# Shaping a minibinder for a DUF985 protein

A proline sits in a loop just beyond a strand, offering its rigid ring to an approaching binder. Around it lie histidines, aromatic side chains and, off to one side, an acidic patch. This is our site on the DUF985 domain-containing protein from Synechococcales.

Target sequence: MDTPDNQAQSSDHTPREVVEQLIQDWNLHPHPEGGWYREMHRSPEQVTRSDGAQRSSITAILFLLDAESKSCWHAVHGADEIWIHLQGSPLSLWTLEPNGSEAFQHVLSLHQPLHAVRAGHWQAARTEGQYSLVSCCVGPGFQFEDFEMLRSRPAEQHPPGALPDLL

Starting minibinder, 74 residues: MVNYGAVIIEIYFKLAARYSKRYRRRHPEAGGVSRREARRLRKRGAEAAERLLERAEEEGLTEEELMELFEREQ

This is the structural model for those sequences.
């Protein structure tokens, strides 16, 4: 059977055209720091965390990064975040323990597609090519009061391992 | 002094979503916000969030009051 899929059609287009088509197909919104995203799922099921906070049991987004954008150092407190590579170039995901002296690189691709970032650990990401499409799943589900950008902390409180170009 | 960090970040994300929705209503043939339009909307959103932050600091608003102000202006 010779049935081309959407990937075969995508390979006939420039990376810019592929990015634009992905934005259209998935109705992605601009991410404030660069790239595009959309929440794809927010479970109606609720859980109570050990600290008493009520959250959706799980949330998931699509996240599209192009060569000009990055995900800057951030943490999600009280929840793990799983990154799943879906399409495009490999993605460098950097992780850093809360007070760590060394960031670790995890290259996500179709061959190594998934990495889980522990609650409260710093994370940052950049595509290694023209674009990467990923899903980010947060459990218990995402709320902004759990979200922290590292650059919002005074510089003397930055972990020693935080790569400055990802602030 | 009140730390508005989490609230201002949430406002940035809400502005991006609202501007994208408004753009799509004005351009119904589009599937989303292109790269060039996204740059414009990010700048517009950042400027709007900065103005709200300046007002919050001047007026001594709580985080809740800042979010309420933002929601009223949308």

Every structure here is a prediction, and every effect on binding is computed from the modelled interface rather than measured.

The binder's first helix lies against target P32 and F144, its second helix faces target W36 and the acidic D66 and E68, and a loop joins the two. Each round tests one mutation against the reference, the best design so far.

## Round 1: E10F

Q: What happens when a first-helix glutamate becomes phenylalanine?

A: Predicted affinity decreases. Binder E10 rests against target F144. Pairing two aromatic rings sounds reasonable, but the variant has no reliably modelled binding position, so we keep E10.

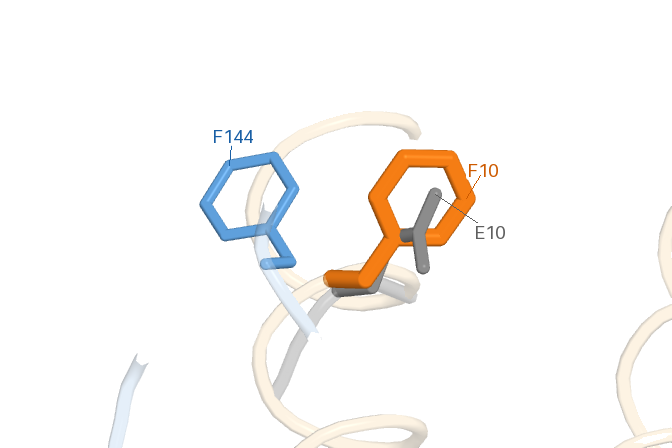
E10F beside target F144, with the old side chain gray, the new one orange and target residues blue. Only one of the repeated predictions is pictured each time, with dashes for its possible hydrogen bonds; the text counts only contacts that most of the models share.

## Round 2: E10Q

Q: And if the same glutamate becomes glutamine?

A: This too is predicted to diminish binding, and the binder's placement is again uncertain. Glutamine has nearly the same shape without the charge, which suggests that the carboxylate matters. The starting design remains the reference.

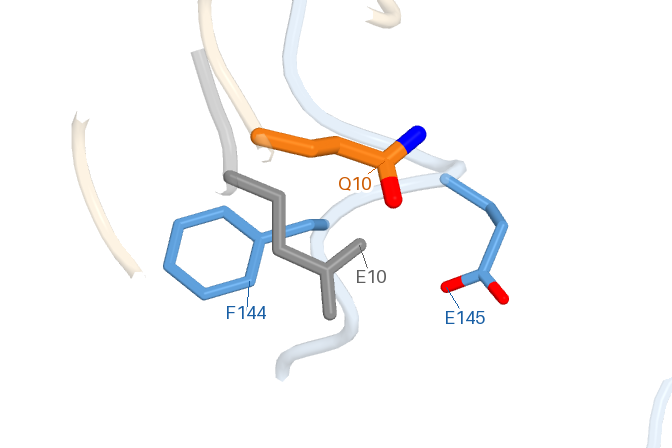
E10Q with target F144 and E145.

## Round 3: A16I

Q: How does isoleucine compare with alanine further along the first helix?

A: Predicted affinity increases. Binder A16 only grazes target P30, whereas I16 settles against both P30 and P32. The larger nonpolar side chain probably fills space beside the two proline rings. A16I joins the reference.

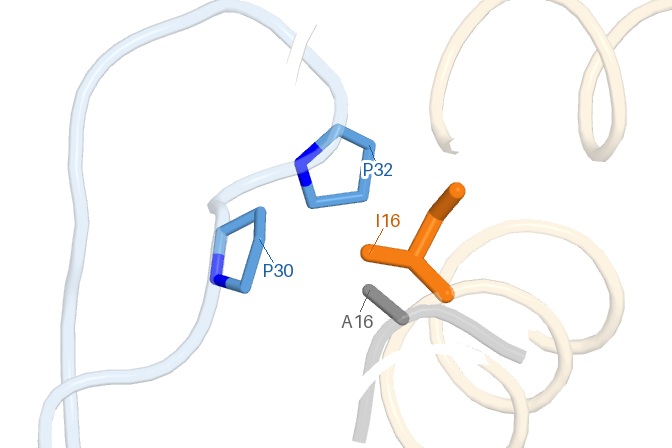
A16I with target P30 and P32.

## Round 4: A17R

Q: What does arginine do in place of the neighboring alanine?

A: It is predicted to boost binding. Binder A17 has no lasting partner, but R17 reaches target H29. Binder S20 also shifts from target P30 to H29, forming a hydrogen bond, while binder Y12 loses its bond to the target's P32 backbone. Engaging H29 seems to outweigh the losses, and A17R is carried forward.

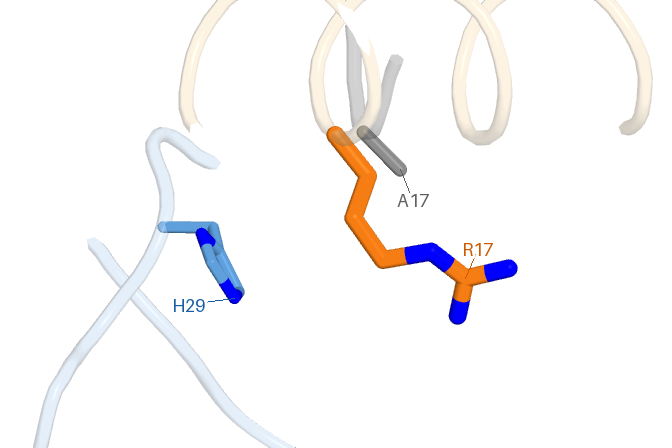
A17R next to target H29.

## Round 5: F13Q

Q: What follows from trading a first-helix phenylalanine for glutamine?

A: Predicted affinity decreases sharply. Binder F13 nestles among target H31, P32, Y37 and F144, and with glutamine no dependable complex emerges. A flexible amide is presumably a poor match for this cluster of rings. F13 stays.

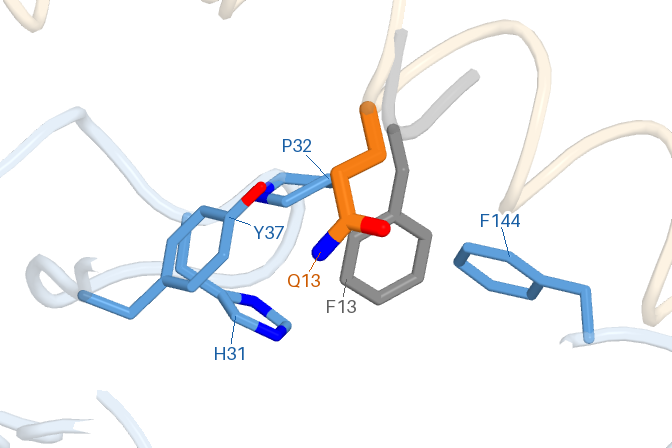
F13Q among target H31, P32, Y37 and F144.

## Round 6: R35I

Q: On the second helix, how does isoleucine fare in place of arginine?

A: It is predicted to diminish binding greatly. Binder R35 lies against target W36 and forms salt bridges with D66 and E68. I35 keeps W36 and meets target R16, V19 and E20, with a backbone hydrogen bond to E20, but the bridges vanish. Binder S20 and R24 also lose contacts with target H29 and N27. The new packing apparently cannot repay these losses, so R35 remains.

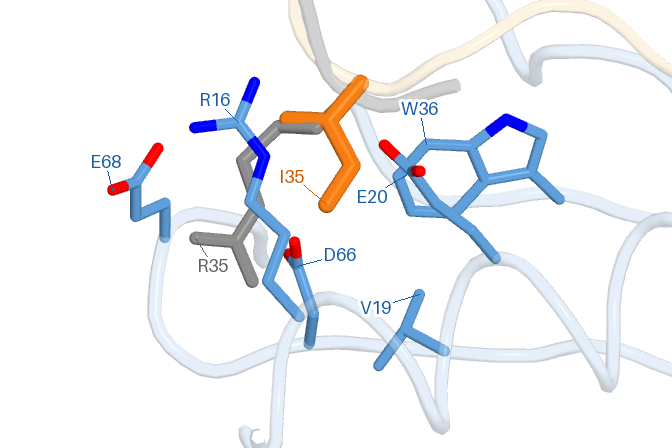
R35I with target R16, V19, E20, W36, D66 and E68.

## Round 7: R42F

Q: What if another second-helix arginine becomes phenylalanine?

A: There is a large decrease in predicted affinity. Binder R42 hydrogen-bonds to the backbone of target H31 and G35 and touches P32 and G34. Phenylalanine's ring cannot donate those bonds, which may be why the variant finds no convincing placement. We keep R42.

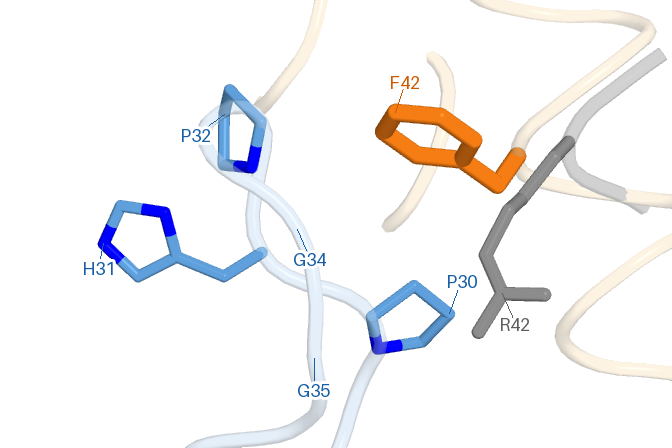
R42F near target P30, H31, P32, G34 and G35.

## Round 8: G32A

Q: What does adding a methyl group to this loop glycine do?

A: Predicted affinity decreases. Binder A32 makes fuller contact with target I23 than glycine does, but binder V33 loses its backbone hydrogen bond to target W36, and binder S20 stops leaning on target H29. The loop may need glycine's flexibility to line up that bond, and G32 is retained.

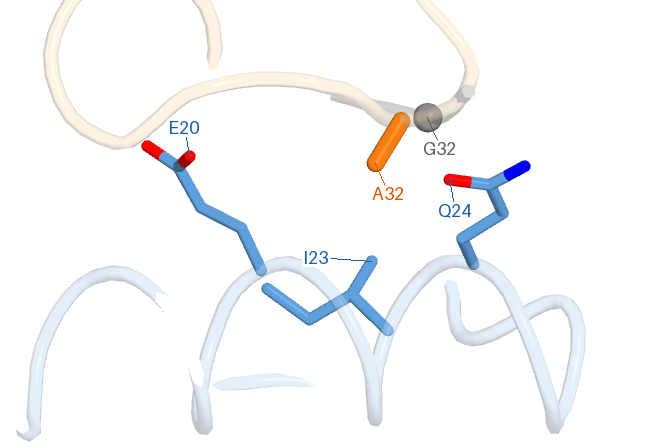
G32A with target E20, I23 and Q24.

## Round 9: R35D

Q: How does reversing the charge at binder position 35 play out?

A: Aspartate is predicted to diminish binding severely. It still touches target W36, but the salt bridges give way to a negative charge near target D66, and binder A38 loses its contact with W36. Together with R35I, this suggests that the acidic patch favors a positive partner. The reference stands.

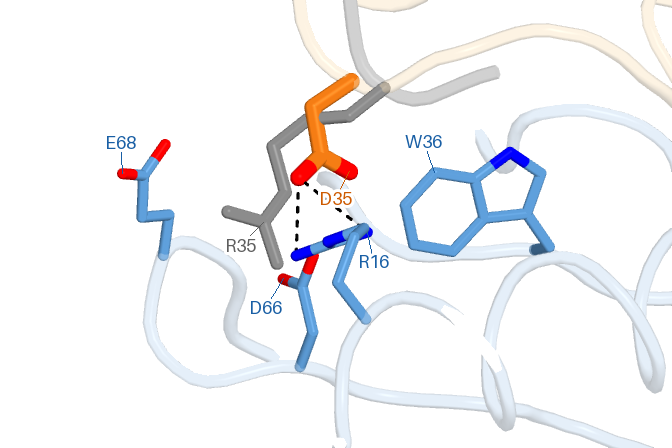
R35D with target R16, W36, D66 and E68.

## Round 10: F13H

Q: What about histidine at binder position 13?

A: Predicted affinity is about the same. H13 keeps the contacts with target H31, P32 and F144, and exchanges packing against Y37 for a hydrogen bond. Given the glutamine result, a flat aromatic ring looks like the important feature. The reference keeps F13.

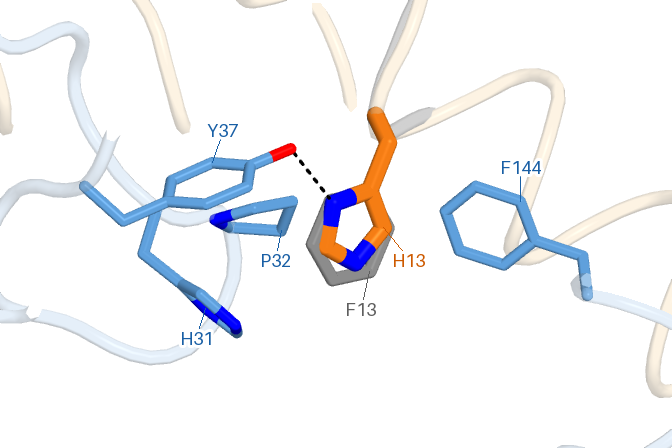
F13H among target H31, P32, Y37 and F144.

## Round 11: R17L

Q: How does leucine compare with the arginine now at binder position 17?

A: Predicted affinity increases. Both side chains lie against target H29. Meanwhile binder S20 regains target P30, and binder R42 slips off target P32. Since both residues outrank alanine, the position probably rewards hydrocarbon reach and has no need for charge. R17L enters the reference.

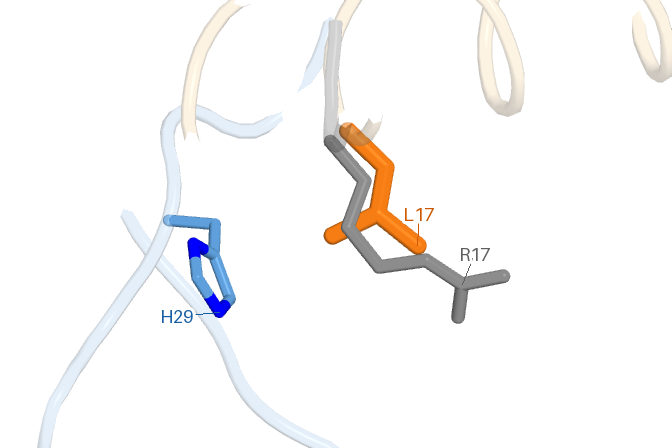
R17L next to target H29.

## Round 12: V33L

Q: What comes of lengthening a loop valine to leucine?

A: The mutation is predicted to diminish binding. L33 still touches target P30 but loses the backbone hydrogen bond to target W36, while binder R35 comes up against target R16. The same bond disappears with G32A, again pointing to loop geometry as a likely cause. V33 stays.

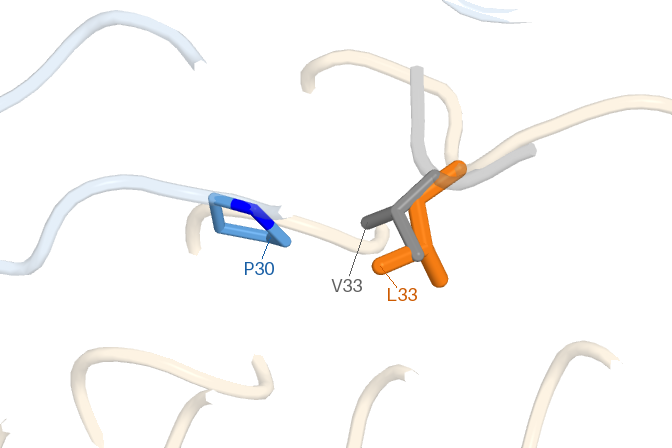
V33L beside target P30.

## Round 13: Y12L

Q: What happens when a first-helix tyrosine becomes leucine?

A: Leucine is predicted to boost binding. Old and new side chains both rest on target P32, so the contacts leave the gain unexplained. Y12L is carried forward.

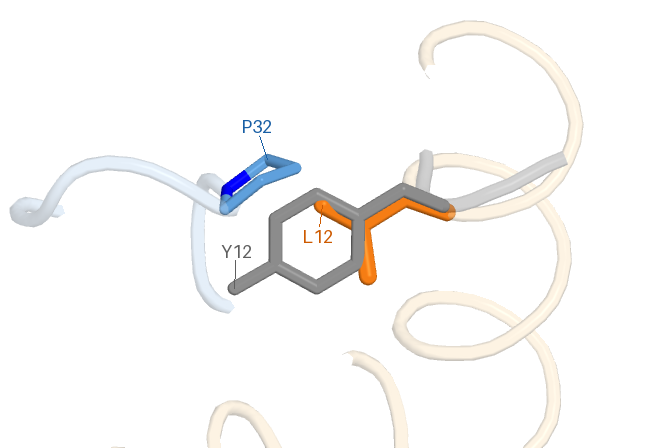
Y12L beside target P32.

## Round 14: R24Y

Q: Late in the first helix, what does tyrosine do in place of arginine?

A: Predicted affinity hardly moves. Binder R24 touches and hydrogen-bonds to target N27. Y24 spreads across target N27, L28 and H29, bonding instead to the L28 backbone, and binder R42 picks up target P30. However, binder F13, S20 and K21 lose contact with target Y37, P30 and H29, respectively. The changes appear to cancel, and we keep R24.

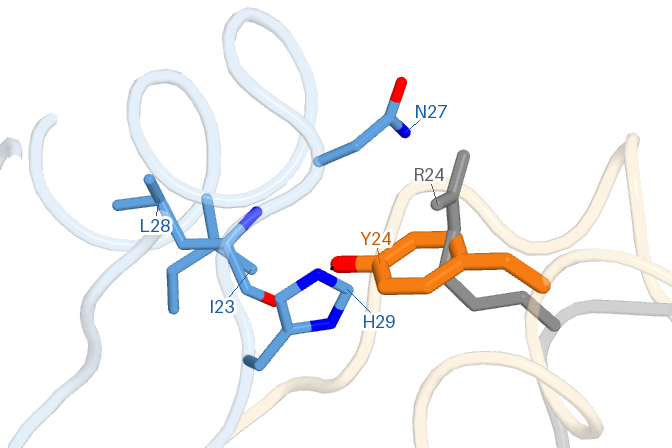
R24Y with target I23, N27, L28 and H29.

## Round 15: I16K

Q: How does lysine fare at binder position 16?

A: Predicted affinity decreases steeply. I16 covers target P30 and P32, whereas the lysine variant cannot be placed with confidence. Proline rings offer a charged group little compensation for leaving water, a plausible reason for the drop. I16 remains.

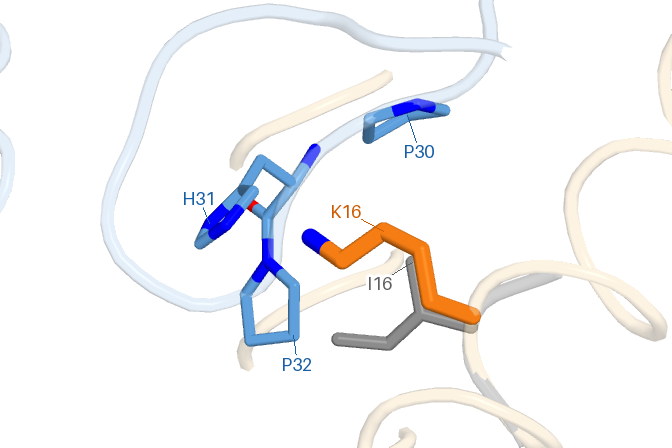
I16K laid onto the reference's pose, with target P30, H31 and P32.

## Round 16: R39H

Q: What if the second-helix arginine at position 39 becomes histidine?

A: Predicted affinity is essentially unchanged. Binder R39 forms a salt bridge with target E68, while H39 has no consistent partner. That bridge seems dispensable, perhaps because binder R35 already serves the acidic patch. The reference retains R39.

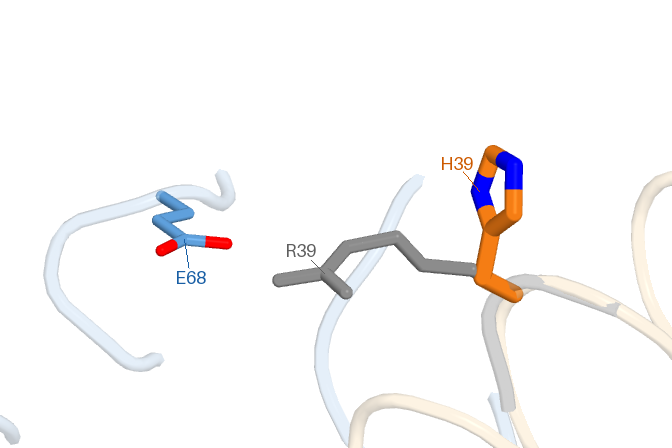
R39H near target E68.

## Round 17: E10I

Q: What does isoleucine do at binder position 10?

A: It is predicted to diminish binding substantially. I10 touches target F144 as glutamate does, and the only contact lost is between binder K21 and target H29, which hardly accounts for so large a drop. E10 stays.

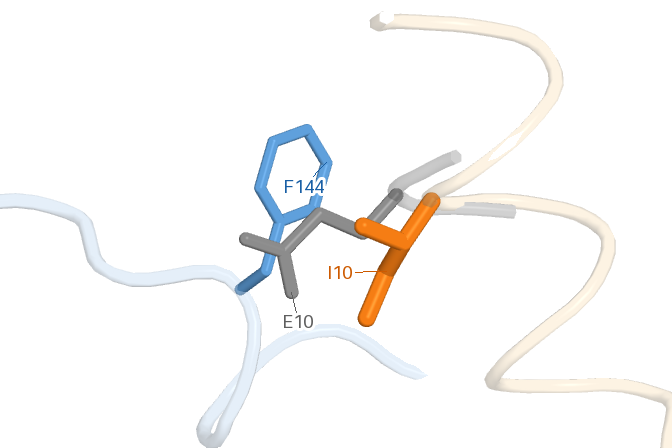
E10I beside target F144.

## The design with Y12L, A16I and A17L

The best design overall is the reference from round 13. Its predicted affinity is far higher than that of the starting design, and its interface is modelled with confidence.

Final sequence: MVNYGAVIIEILFKLILRYSKRYRRRHPEAGGVSRREARRLRKRGAEAAERLLERAEEEGLTEEELMELFEREQ

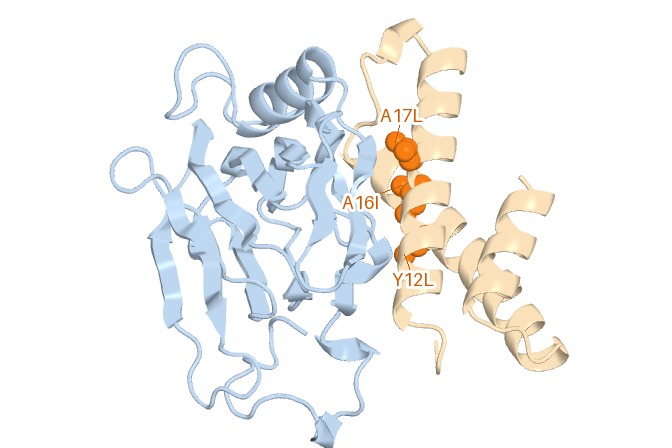
The final complex, with the target pale blue, the binder pale orange and the side chains changed by Y12L, A16I and A17L as orange spheres.

## What this target wants from a binder

The predictions favor a first helix that covers target H29, P30 and P32 with aliphatic side chains: leucine at binder positions 12 and 17, and isoleucine at 16. They also favor a ring at binder position 13, either phenylalanine or histidine. Glutamate outranks every replacement tried at position 10, although its contacts do not show why.

In the binder's loop, G32 and V33 are preferred, probably because they preserve the backbone hydrogen bond to target W36. On the second helix, the models favor arginine at 35 for the target's acidic patch and at 42 for the backbone of target H31 and G35. Binder positions 24 and 39 are more forgiving, accepting tyrosine and histidine, respectively.

The predictions argue against lysine beside the target's prolines, losing the ring at binder position 13, adding bulk to the loop, and swapping binder E10, R35 or R42 for a hydrophobic residue. They also disfavor a negative charge facing target D66.